# A minibinder for a BrnT family toxin, mutation by mutation

The starting design was a 64-residue minibinder that lay along an exposed strand of its target, a bacterial BrnT family toxin.

Target sequence: MKFDWDENKNQANFEKHGIYFQETIEVFKNNYFTWIDDRIDYGEVREITIGELKKNIIIILVHTNRLDIVRIISARKANKRERRKYYEY

Starting binder sequence: MVKKKIVPDSEDTEFELYFYNASPEEIESMYRLFLLLASDGVKVFSAHLKNGSSFEYRKVKDKQ

The binder's third strand paired with the target through backbone hydrogen bonds, from V44, S46 and H48 to target I36, T34 and Y32, respectively. Binder F45, A47 and L49 gathered around target F33, binder K43 formed a salt bridge with target D38, and L33 in the binder's first helix rested against target Y89. Every structure here was predicted, and every binding outcome was inferred from those models without any measurement.

## Round 1: L49T

Binder L49, at the end of the third strand, lay against target N31 and F33. Threonine in its place was predicted to weaken binding, and the starting design remained the current lead. T49 only grazed target N31 and no longer reached F33, suggesting that it was too short.

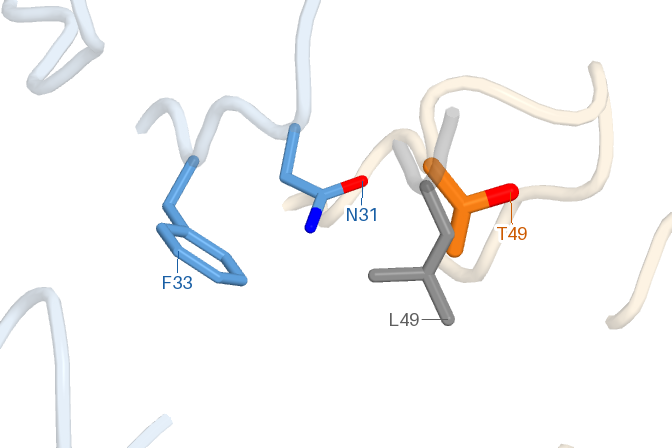
Binder L49T beside target N31 and F33, with the old side chain in gray, the new one in orange and target residues in blue. These views use one predicted model apiece and draw its polar contacts as dashes; some don't hold up in repeat predictions, and the text doesn't count them.

## Round 2: L33W and K50S

Binder L33 touched target Y89, while the binder's loop residue K50 leaned on target N30 and made a backbone hydrogen bond to N31. Predicted affinity was essentially unchanged by the pair, and neither mutation was kept. W33 added contact with target F33, and S50 preserved the lysine's contacts while adding a hydrogen bond to target N31. Binder F45 lost target W35, which may have offset those gains.

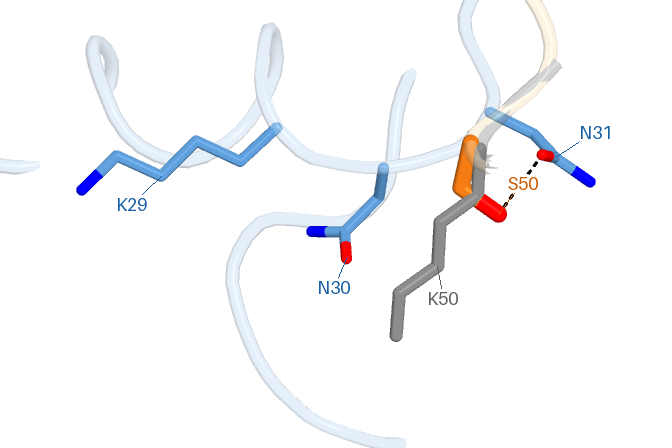
Binder K50S with target K29, N30 and N31.

## Round 3: L37Y and D62K

L37 in the binder's first helix only brushed target Y89, and binder D62, in a loop, had no lasting contact with the target. Together the mutations were predicted to strengthen binding, and both entered the current lead.

Y37 settled against target F33, W35 and K85, whereas K62 still found no steady partner. Binder S29 gained target Y89, binder L33 gained target F33, and binder D40 formed a salt bridge with target R81, although binder L49 lost target F33. An aromatic ring reaching the target's aromatic patch is the likelier explanation, but neither mutation was tried alone.

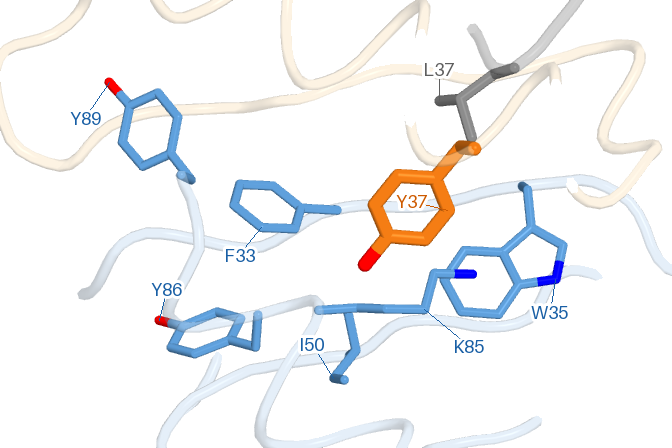
Binder L37Y among target F33, W35, I50, K85, Y86 and Y89.

## Round 4: A47N

The methyl group of binder A47, in the pairing strand, sat against target F33. Asparagine was predicted to destabilize the complex severely and was dropped. The variant could not be placed reliably on the target, so no new contacts could be read. A larger, polar side chain may not fit so close to the ring.

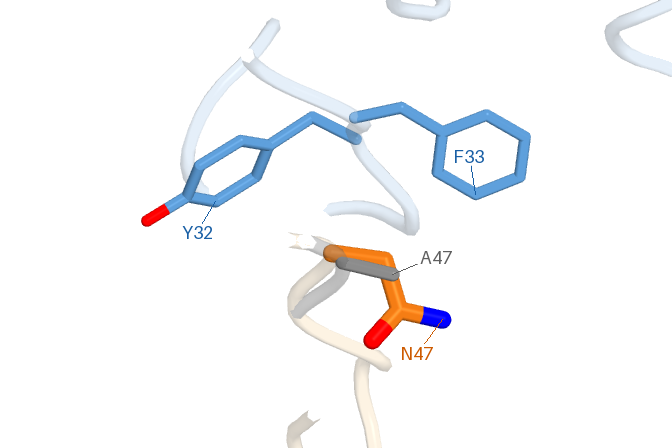
Binder A47N next to target Y32 and F33.

## Round 5: L36N and F45S

L36 on the binder's helix contacted target K85 and E88, and F45 on its pairing strand covered target F33 and W35. With both replaced, predicted affinity decreased, so the current lead stood.

N36 hydrogen-bonded to target K85 and E88, and S45 to the backbone of target T34. However, binder K43 lost its salt bridge with target D38, and binder V44 its backbone bond with target I36. The polar contacts apparently did not repay the lost nonpolar packing, though each mutation's share was unclear.

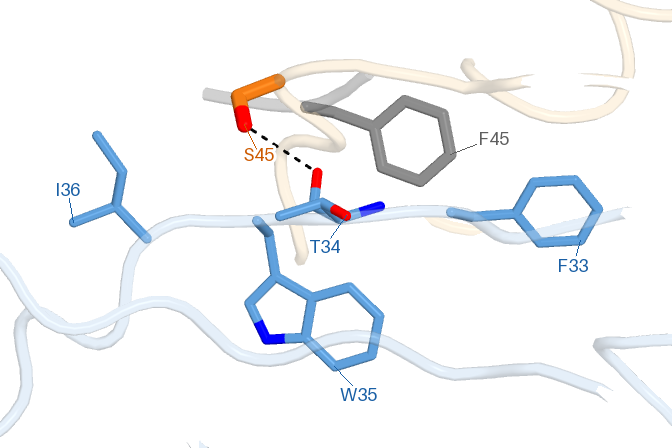
Binder F45S alongside target F33, T34, W35 and I36.

## Round 6: Y37F

Binder Y37 lay against target F33, W35 and K85. Removing its hydroxyl was predicted to stabilize the complex, and F37 was carried forward. Phenylalanine touched the same residues, so the contacts did not explain the gain. A ring without a polar group may be easier to bury here.

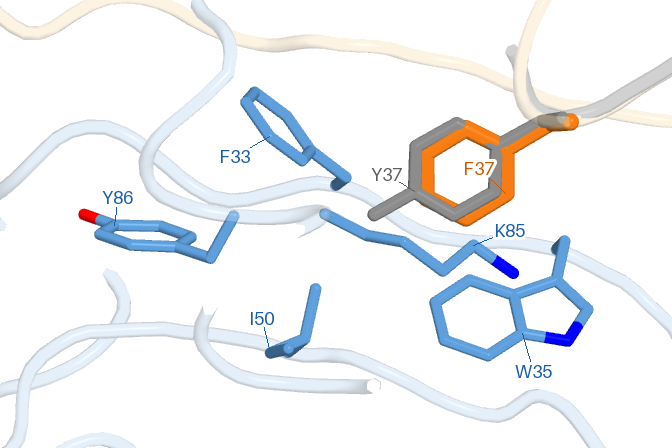
Binder Y37F with target F33, W35, I50, K85 and Y86.

## Round 7: L33K

In the current lead, binder L33 reached from the helix to target F33 and Y89. A lysine there was expected to hurt binding and was not retained. K33 kept target F33 and hydrogen-bonded to the backbone of target K85, Y86 and E88. Yet binder positions 29 and 33 both lost target Y89, binder F37 lost target F33, and binder F45 lost target W35. Accommodating a charge probably disturbed the hydrophobic cluster.

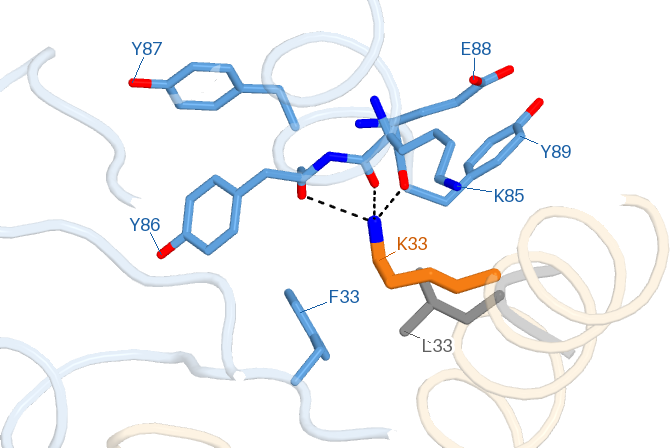
Binder L33K near target F33 and the stretch from K85 to Y89.

## Round 8: E26K and D40L

Both positions lay in the binder's first helix, where E26 skimmed target Y89 and D40 formed salt bridges with target R81 and K85. Predicted affinity fell sharply, and the pair was discarded. Neither new residue held a contact, and binder S29, L33 and L36 each lost packing. The missing salt bridges seem the likeliest cause, although the charge reversal at binder position 26 could have contributed.

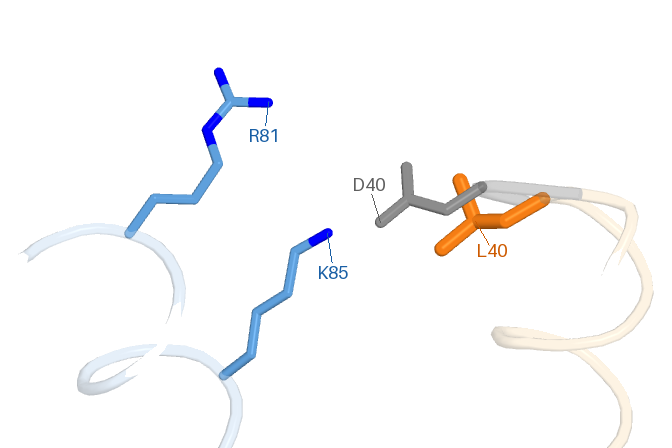
Binder D40L with target R81 and K85.

## Round 9: F45W and K50A

Binder F45 spanned target F33 and W35, while binder K50 met the target loop at N30 and N31. This combination was predicted to weaken binding greatly, leaving the current lead in place. No dependable arrangement of the complex emerged. Tryptophan may have been too bulky for the middle of the interface, but its effect could not be separated from that of K50A.

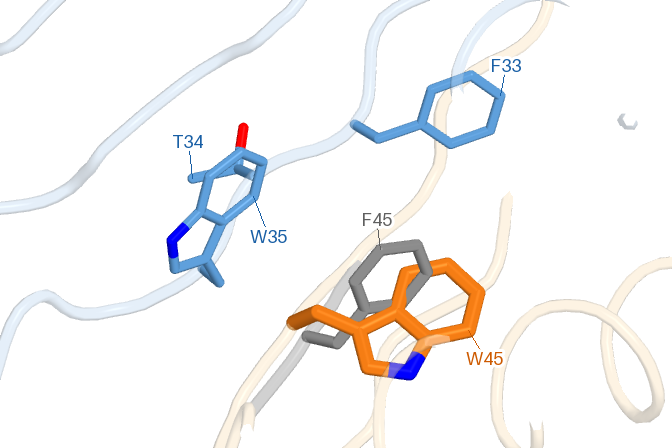
Binder F45W beside target F33, T34 and W35.

## Round 10: F37W

The ring of binder F37 contacted target F33, W35 and K85. Enlarging it left predicted affinity about level, so phenylalanine stayed. W37 kept those partners and also reached target I50. The site appeared to have room for a larger aromatic group without rewarding it.

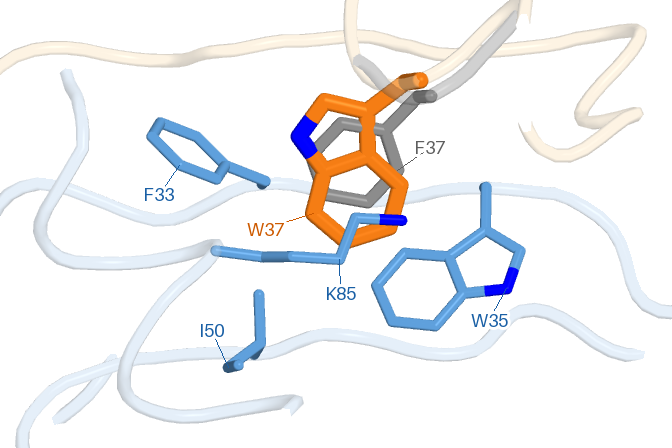
Binder F37W among target F33, W35, I50 and K85.

## Round 11: V42K

Binder V42, in the loop leading to the pairing strand, rested on target W35. The mutation was predicted to destabilize the complex substantially and was set aside. K42 still touched target W35, and binder F37 gained target Y89, but binder S29, L33 and L36 lost target Y89, F33 and K85, respectively. The long, charged side chain may have shifted the helix, perhaps through repulsion from target R81 and K85.

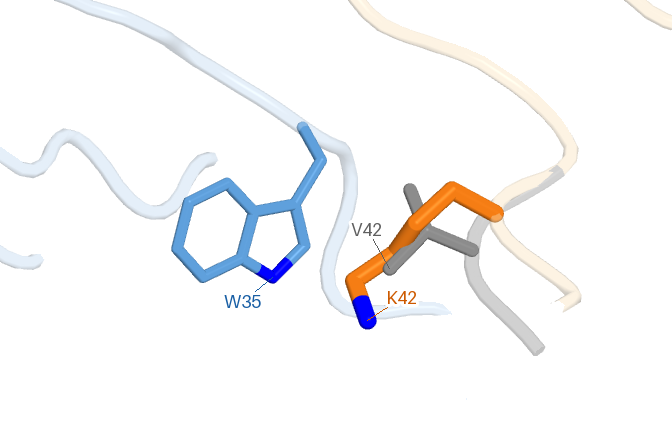
Binder V42K next to target W35.

## Round 12: L36Q and F45T

Binder L36 lay along target K85 and E88, and binder F45 against target F33 and W35. These replacements were expected to hurt binding badly, and neither was adopted.

Q36 made only glancing contact with target E88. T45 bonded to the backbone of target T34 and touched W35 and I36, but not F33. As in round 5, the salt bridge of binder K43 and the backbone bond of binder V44 disappeared, again suggesting that polar residues at this pair of positions loosened the strand pairing.

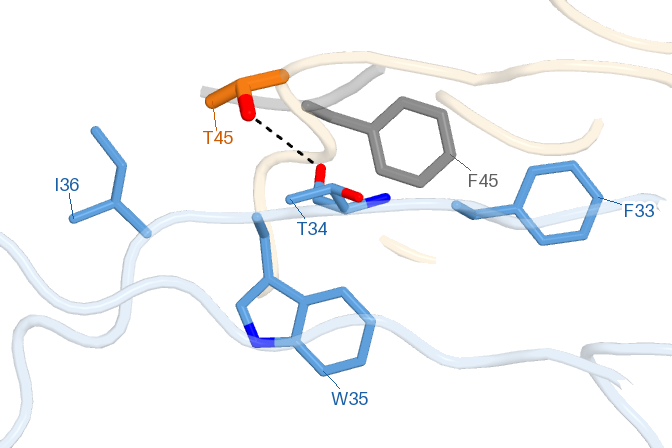
Binder F45T with target F33, T34, W35 and I36.

## Round 13: K5I and H48N

K5, in the binder's first strand, had no persistent target contact, while binder H48 paired with the backbone of target Y32 and nestled against that residue. Predicted affinity increased, and both mutations joined the current lead. I5 likewise made no steady contact, N48 reproduced the histidine's interactions, and binder F37 lost target F33. The contacts offered no explanation, and neither mutation could be credited alone.

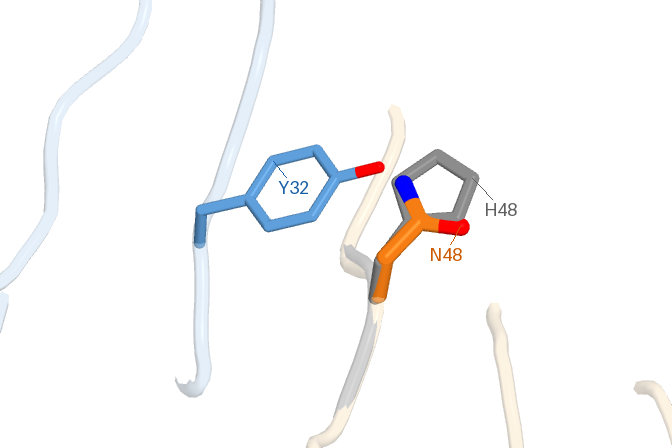
Binder H48N beside target Y32.

## Round 14: F37Y and V44M

Binder F37 now touched target W35 and K85, and binder V44 held target I36 through both packing and a backbone hydrogen bond. The two mutations were predicted to make little difference to binding and were not carried forward. Y37 regained target F33, while M44 stayed against target I36 but lost the backbone bond. Opposing effects may have cancelled, or the earlier preference for phenylalanine may have depended on the surrounding sequence.

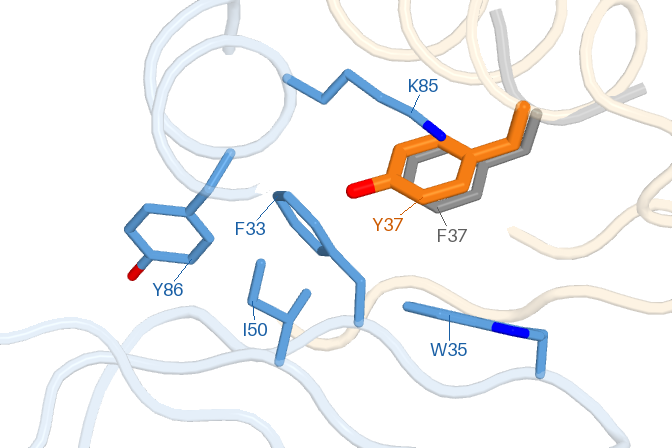
Binder F37Y amid target F33, W35, I50, K85 and Y86.

## Round 15: L49Q

In the current lead, binder L49 contacted target N31 and Y89. Glutamine was predicted to weaken binding, so leucine remained. Q49 touched and hydrogen-bonded to target N31 but gave up Y89, and binder L36 lost target E88. Taken with L49T, this suggested that the position needed nonpolar bulk more than a hydrogen bond.

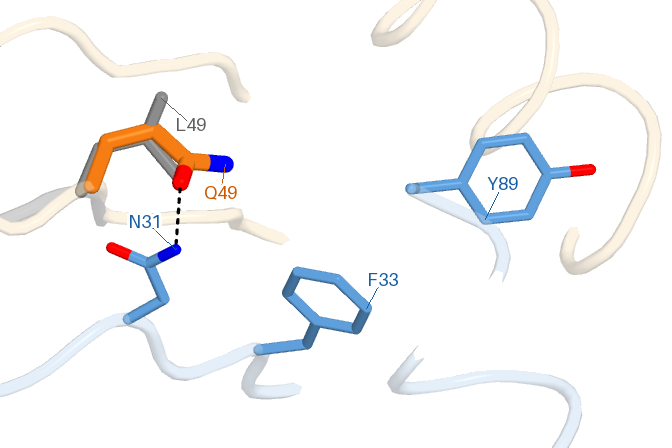
Binder L49Q with target N31, F33 and Y89.

## Round 16: F45I

Binder F45 bridged the rings of target F33 and W35. With isoleucine there, predicted affinity decreased steeply, and the mutation was rejected. I45 retained only target W35, and the backbone bond between binder V44 and target I36 was lost. Hydrophobicity alone therefore seemed insufficient: the flat ring probably both covered the target's aromatic residues and kept the strand seated.

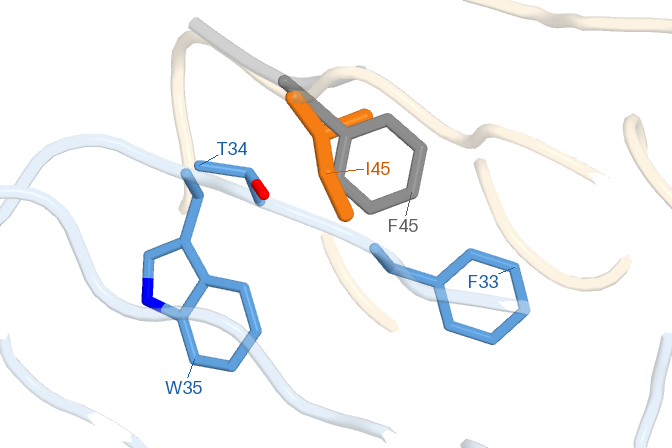
Binder F45I near target F33, T34 and W35.

## The best design and what the predictions favor

The design from round 13 ranked highest, with predicted binding far stronger than that of the start. It carried K5I, L37F, H48N and D62K.

Its sequence: MVKKIIVPDSEDTEFELYFYNASPEEIESMYRLFLLFASDGVKVFSANLKNGSSFEYRKVKKKQ

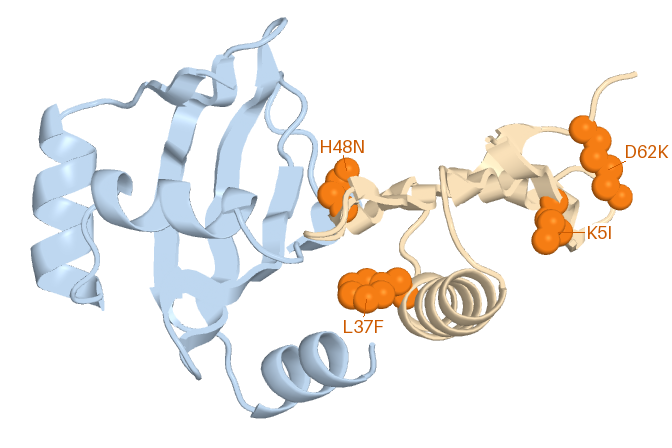
The whole final complex, with the target in pale blue, the binder in pale orange and side chains that differ from the start as orange spheres.

Against this target, the predictions favor a binder strand whose positions 44, 46 and 48 pair with the backbone of target I36, T34 and Y32. That strand does best with phenylalanine at 45 over target F33 and W35, a small alanine at 47 and a nonpolar leucine at 49. At its ends, binder K43 pairs with target D38, and binder position 50 meets target N30 and N31.

On the binder's helix, the models prefer hydrophobic residues at 33 and 36, an aromatic ring at 37, where phenylalanine suffices, and an acidic residue at 40 facing target R81 and K85. The evidence for positions 36 and 40 comes only from paired mutations.

The binder changes to avoid, by these predictions, are lysine at 33 or 42, polar residues at 47 or 49, and replacement of F45. Variants that traded nonpolar packing for new hydrogen bonds were repeatedly predicted to bind more weakly.